The surface this nanobody covers on glutaredoxin, a small redox protein from Pseudomonadota, is made mostly of helices and loops. It presents a cysteine, proline and tyrosine in a row, along with other nonpolar side chains, exposed backbone and several charged residues.

Target sequence: MQHVKMYSTAICPYCLMAERLLSAKGVTTIEKRRVDLDPTLREEMITATGRRTVPQIFIGDVHVGGFDDLHQLERQGALETLLEDPSPEASAASVGRGPFNP

Starting nanobody: EVQLLESGGGEVQPGGSLRLSCAASGSIISNYDMSWYRQAPGKQREWVSTITTSGLTAYAESVKGRFTISRDNAKNTLYLQMSSLRAEDTAVYYCARHLASGGFDDLDDLYWGQGTLVTVKP

Structure prediction before any mutation:
């Protein structure tokens, strides 16, 4: 399972929706960078993404984007693959799939 | 100027139902994600539900299965159907329009209605 990092706030509905979606795909640990608790993290997020809004989601080295981007990956069937192998050059082929494996 | 006007609040017995409405003007709400928030006396405002421009809905765990968010784009109106109401649902309910792209920065970035009071008698 690739490392997941998310810039978030406590009251953001999209952050909560993203967490629930990732949890449903087997993500048990998310590195939450709380931009509401540390202003330097908001500047870090803007520098890394060019965006000021939360959430901003990274899976391994890949900047997925916000909740809409994450949801689109899930609907396309690509999210599970990215969680296992986000970089084709750096990763082996995907391993087995979860209980909803098509 | 964006204006959101909530209605439909009132007193109800436990287990009862209410439907809240939020009539919008100065903005076409089908172009924006829309939310309901609530604030109980002496507590911070909390998220209740969101409906996205694509029709995806999400709910706070405390209301999931009991509340349904919807909208009627022809009437430019957001709804919250509440059922199986409990005393802890007593609050002022606020309609909110998000900023354009479905991002969230701060509660101050939302456009807020004035609120409608829901009281569930003990």

Every structure and every change in binding described here comes from prediction, not measurement. Residues are numbered sequentially along each chain, not by an antibody scheme, and belong to the binder unless marked as the target's. Each mutant is made from and compared with the incumbent, the best design so far.

Q: G103 in CDR3 only grazes target Y14, T53 and V54. Is the binder improved by G103->V?

A: It appears so: predicted binding improves, and this mutant becomes the incumbent. Valine rests against target T53, while the backbones of A100 and G102 gain hydrogen bonds to target Y14 and F67, respectively. The branched side chain may both fill space and steady the loop.

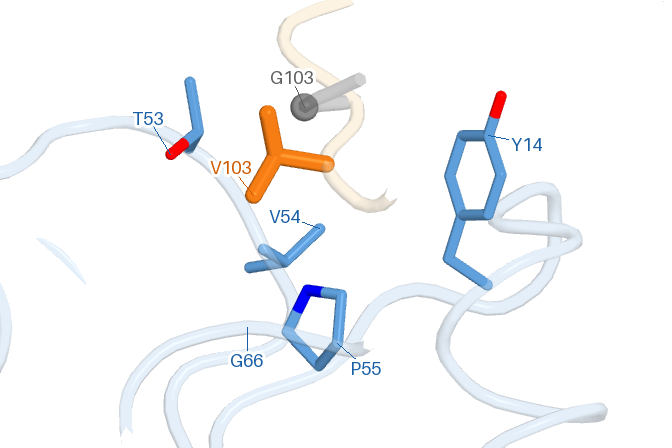
G103->V beside target Y14, T53 and V54, with the old side chain gray, the new one orange and target residues blue. In every panel, a dashed line is a polar contact in that particular model; only those that persist from model to model count as bonds in the text.

Q: Y59 in CDR2 makes a backbone hydrogen bond to target R20. What is the net effect of Y59->F?

A: Essentially none is predicted, and the incumbent stays. Phenylalanine has no lasting contact with the target, suggesting that neither that bond nor the tyrosine hydroxyl contributes much.

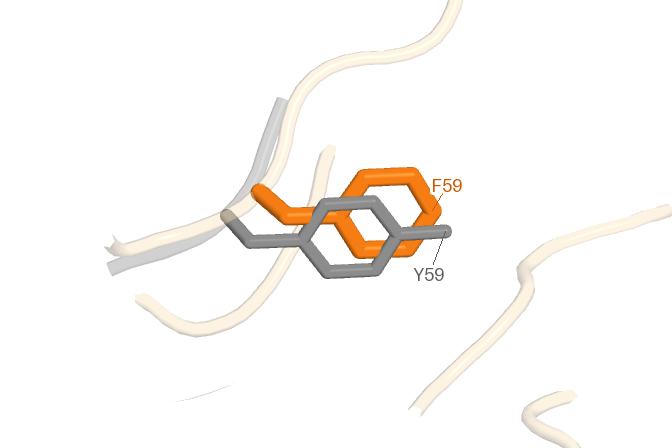
Y59->F, with no target residue near enough to draw.

Q: In CDR3, S101 hydrogen-bonds to target D68, and G102 pairs backbones with target F67. F104 does likewise with target V54 and lies against target I11 through Y14. If we make S101->D/G102->Y/F104->Y, do we lose or gain affinity?

A: Predicted affinity falls sharply, and no reliable bound arrangement emerges. Aspartate may repel target D68, and tyrosine may crowd position 102, but the edits cannot be judged separately.

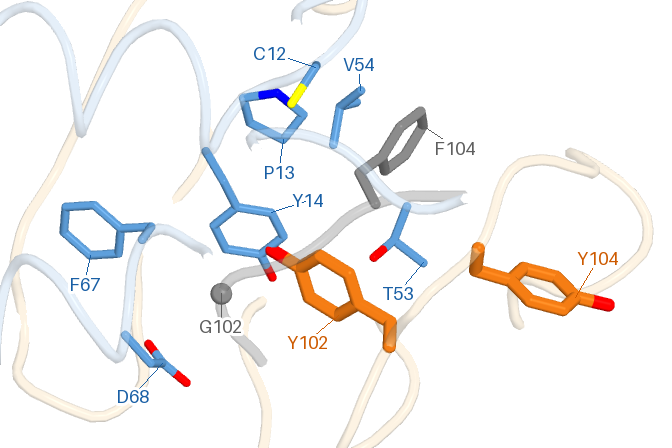
F104->Y and G102->Y, overlaid on the earlier pose, near target C12, Y14, V54 and F67.

Q: In CDR3, L99 has no stable contact, A100's backbone bonds to target Y14, and V103 leans on target T53. Briefly: L99->R/A100->R/V103->G and binding?

A: The edits impair modelled binding. R99 finds no partner, R100 keeps the backbone bond, and G103 again only brushes the target. Undoing the helpful valine is the likeliest cause.

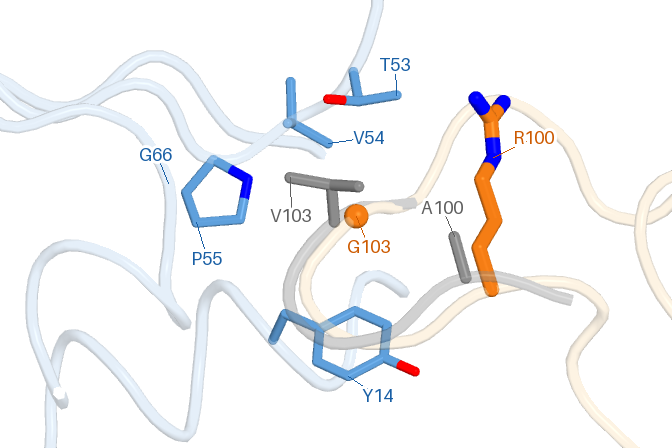
V103->G and A100->R near target Y14, T53 and V54.

Q: F104 covers target I11, C12, P13 and Y14, and bonds to the backbone of target V54. Gain, loss or no change from F104->M?

A: A large predicted gain, and M104 joins V103 in the incumbent. Methionine keeps the backbone bond and settles against target C12. V103 now reaches target V54, E61 forms a salt bridge with target R20, and L56 trades target H71 for target M17. A flexible, slimmer side chain may let the whole binder seat better than the ring does.

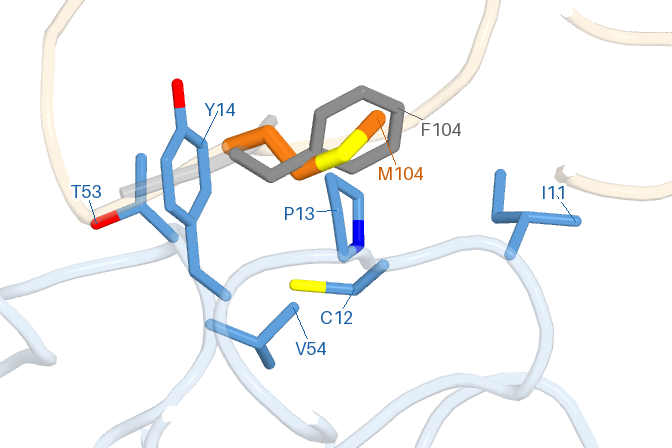
F104->M among target I11, C12, P13, Y14 and V54.

Q: G102 has no side chain and meets target F67 through a hydrogen bond between backbones. Is the binder improved by G102->V?

A: It appears not; predicted binding worsens greatly, with no dependable pose. Backbones this close probably leave little room for a side chain.

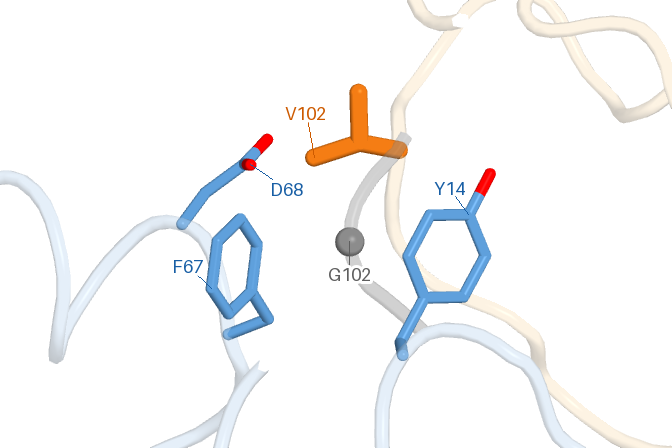
G102->V, overlaid on the earlier pose, beside target Y14, F67 and D68.

Q: A58 in CDR2 touches target M17, S101 bonds to target D68, and D106 in CDR3 skims target I11. What is the net effect of A58->L/S101->N/D106->I?

A: A large net loss in computed binding. L58 still meets target M17, and I106 gains contact with target V35, R42 and V54, plus a backbone bond to target R52. However, N101 lacks the bond to target D68, and L56 leaves target M17 and F67. These losses may outweigh the additions, though no single edit can be blamed.

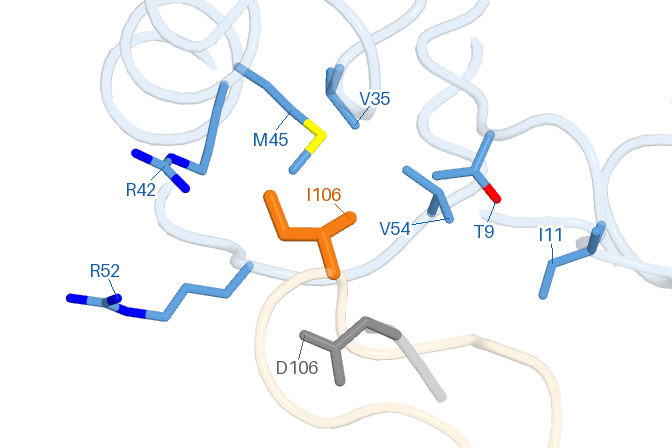
D106->I near target I11, V35, R42, R52 and V54.

Q: D106 makes only glancing contact with target I11. If we make D106->G alone, do we lose or gain affinity?

A: Expected affinity falls steeply. Glycine holds no contact, and A100, V103 and L56 lose interactions with target Y14, V54 and M17, respectively. Aspartate may support the shape of CDR3, which would also fit the isoleucine mutant.

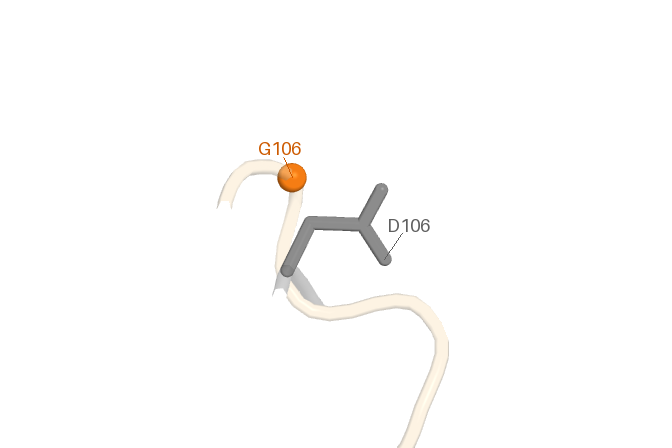
D106->G, with the old binder overlaid on the new pose and no target residue near enough to draw.

Q: G102 links to the backbone of target F67. Briefly: G102->W and binding?

A: It severely impairs predicted binding, and the binder's placement becomes uncertain. The bulky indole probably cannot fit while the backbones stay paired.

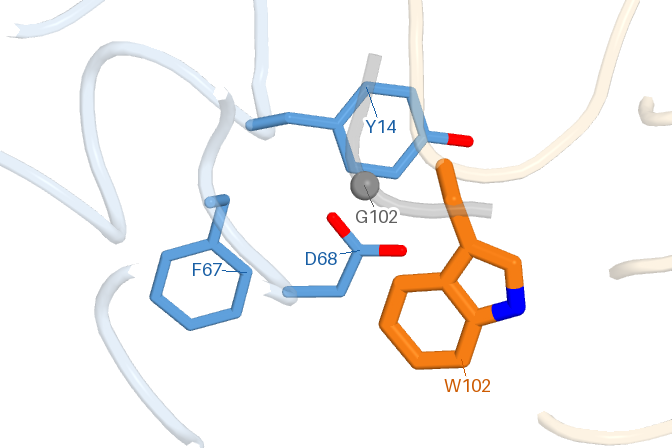
G102->W beside target Y14, F67 and D68.

Q: S35 in CDR1 lies just within reach of target P13. Gain, loss or no change from S35->Q?

A: A large predicted loss. Glutamine only brushes target P13 and Y14. M104 gains contact with target Y14 and D106 with target R42, but Y37 loses its bond to the backbone of target I11, H98 leaves target P13, and L56 leaves target M17. The longer side chain may displace its neighbours.

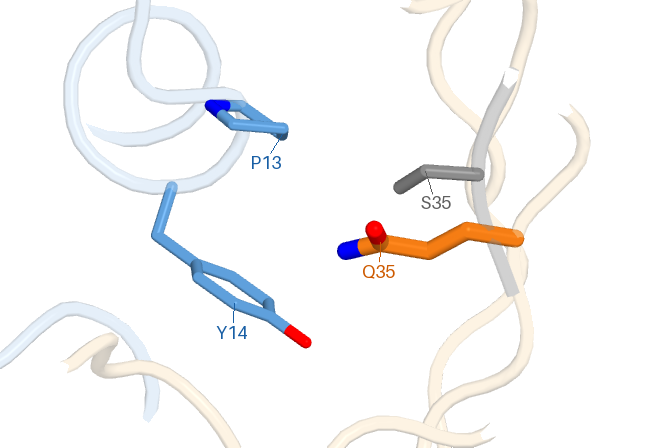
S35->Q near target P13 and Y14.

Q: D33 in CDR1 hydrogen-bonds to and lies against target Y14, S35 grazes target P13, and H98 in CDR3 rests on both. Is the binder improved by D33->L/S35->W/H98->Y?

A: It appears not; computed binding is far worse, and no convincing complex forms. Leucine cannot supply aspartate's hydrogen bond, and the larger rings may overfill this patch, but their separate effects are unknown.

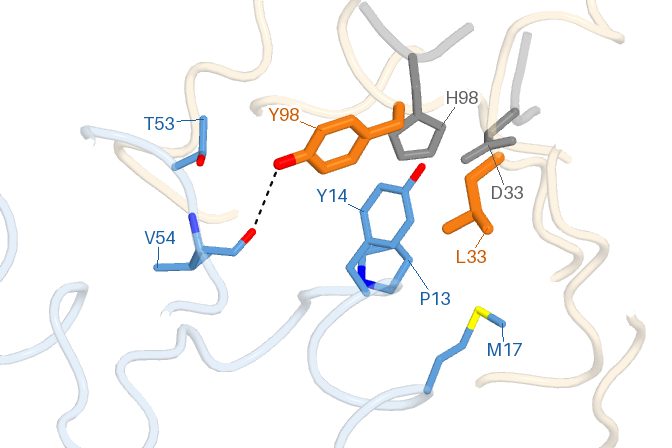
H98->Y and D33->L near target P13, Y14 and M17.

Q: L107 in CDR3 sits against target I11. What is the net effect of L107->D?

A: A heavy net loss in predicted binding, with no trustworthy pose. Aspartate likely gives up a hydrophobic contact and puts a charge where shedding water is costly.

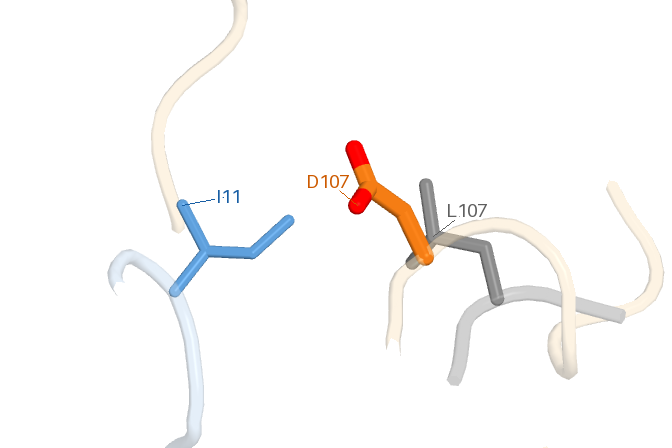
L107->D beside target I11.

Q: The incumbent still has L107 against target I11. If we make L107->K, do we lose or gain affinity?

A: Modelled affinity drops sharply, again without a settled pose. Since both charges fare badly, this position probably needs a nonpolar side chain.

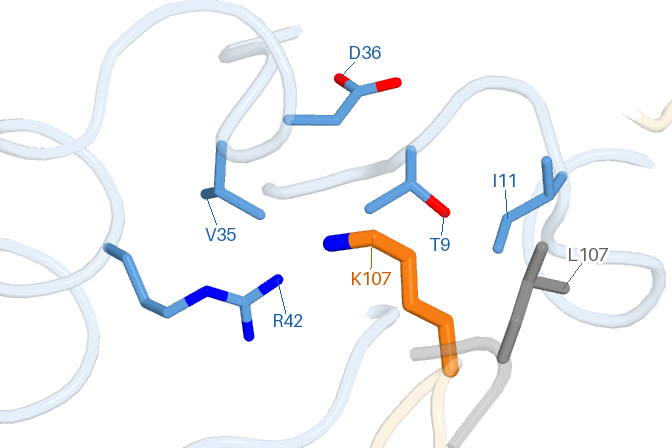
L107->K, overlaid on the earlier pose, near target I11, V35, D36 and R42.

Q: G102 shares a backbone hydrogen bond with target F67. Briefly: G102->S and binding?

A: It greatly impairs predicted binding. Serine keeps that bond, touches target F67 and D68, and bonds to the latter's backbone. Elsewhere, T50 replaces L56 against target M17, and D105 loses a salt bridge to target R52. The local contacts do not explain the loss; the loop may need a shape or closeness that glycine allows.

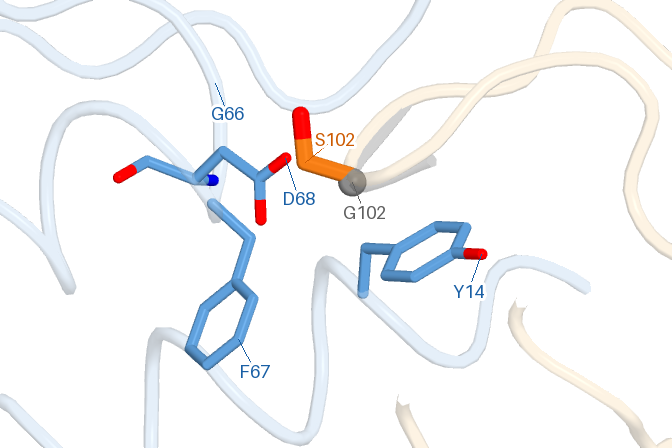
G102->S beside target Y14, G66, F67 and D68.

Q: S35 skims target P13, T50 in CDR2 presses on it, and A58 meets target M17. Gain, loss or no change from S35->Y/T50->V/A58->M?

A: A large computed loss, and the binder cannot be placed with confidence. Crowding is plausible, since earlier mutants enlarging position 35 or 58 also fare badly.

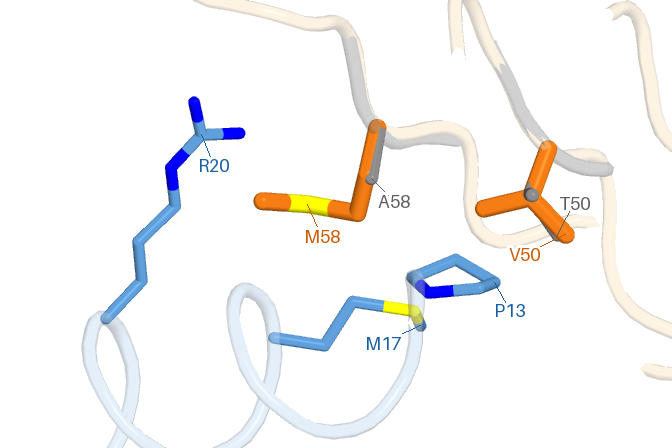
A58->M and T50->V, overlaid on the earlier pose, near target P13, M17 and R20.

Q: T50 contacts target P13, T57 in CDR2 has no steady partner, and A100's backbone bonds to target Y14. Is the binder improved by T50->S/T57->I/A100->R?

A: It appears so: predicted binding improves, and all three edits enter the incumbent. S50 still meets target P13, I57 makes no lasting contact, and L56 leaves target M17. R100 keeps the backbone bond and also lies against target T53. That added contact may help, but A100->R also occurs in an earlier losing mutant, without it, and is never tested alone.

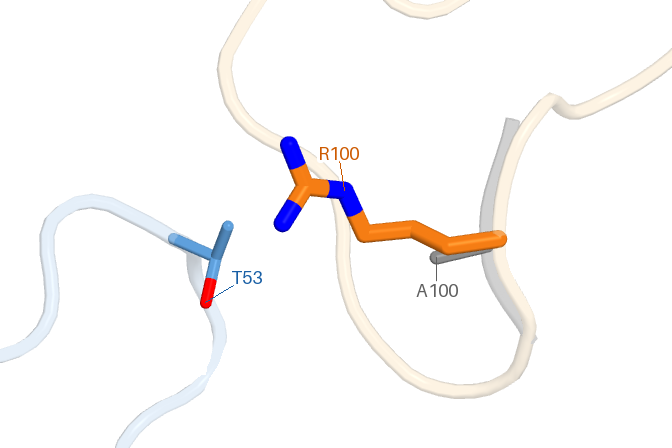
A100->R beside target T53.

Q: In this new incumbent, G102 still pairs with the backbone of target F67. What is the net effect of G102->S here?

A: A large net loss in predicted binding, this time with no reliable pose. The preference for glycine appears to survive the surrounding edits.

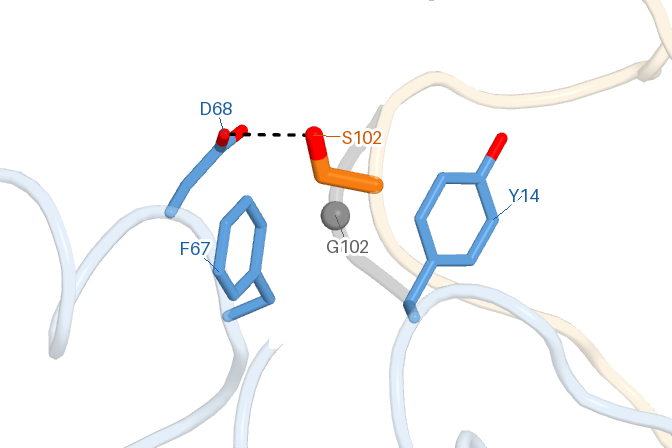
G102->S near target Y14, F67 and D68.

The best design carries T50->S/T57->I/A100->R/G103->V/F104->M. It is predicted to bind far better than the start, with a confidently modelled interface.

Final sequence: EVQLLESGGGEVQPGGSLRLSCAASGSIISNYDMSWYRQAPGKQREWVSSITTSGLIAYAESVKGRFTISRDNAKNTLYLQMSSLRAEDTAVYYCARHLRSGVMDDLDDLYWGQGTLVTVKP

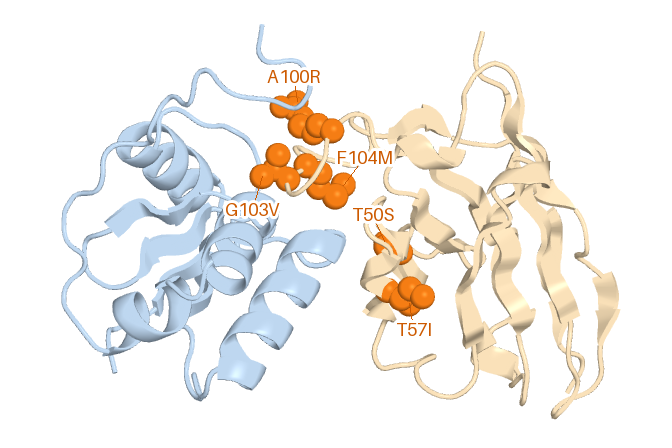
The final complex, with the target pale blue, the binder pale orange and side chains that differ from the start as orange spheres.

The predictions favor a CDR3 that pairs with the target's backbone, through G102 at target F67 and M104 at target V54. They favor glycine at 102, valine at 103 against target T53 and V54, methionine over phenylalanine at 104 beside target C12, and nonpolar leucine at 107 against target I11. D106 is worth keeping despite its scant contact.

Around target P13 and Y14, the favored design uses D33, W47, H98 and the backbone of R100, with small residues at 35 and 50. It also retains A58 against target M17, S101 bonded to target D68 and D105 paired with target R42, though none of these three is tested alone. The predictions argue against a side chain at 102, charge at 107 and bulk at 35, and against assuming that added contacts mean tighter binding.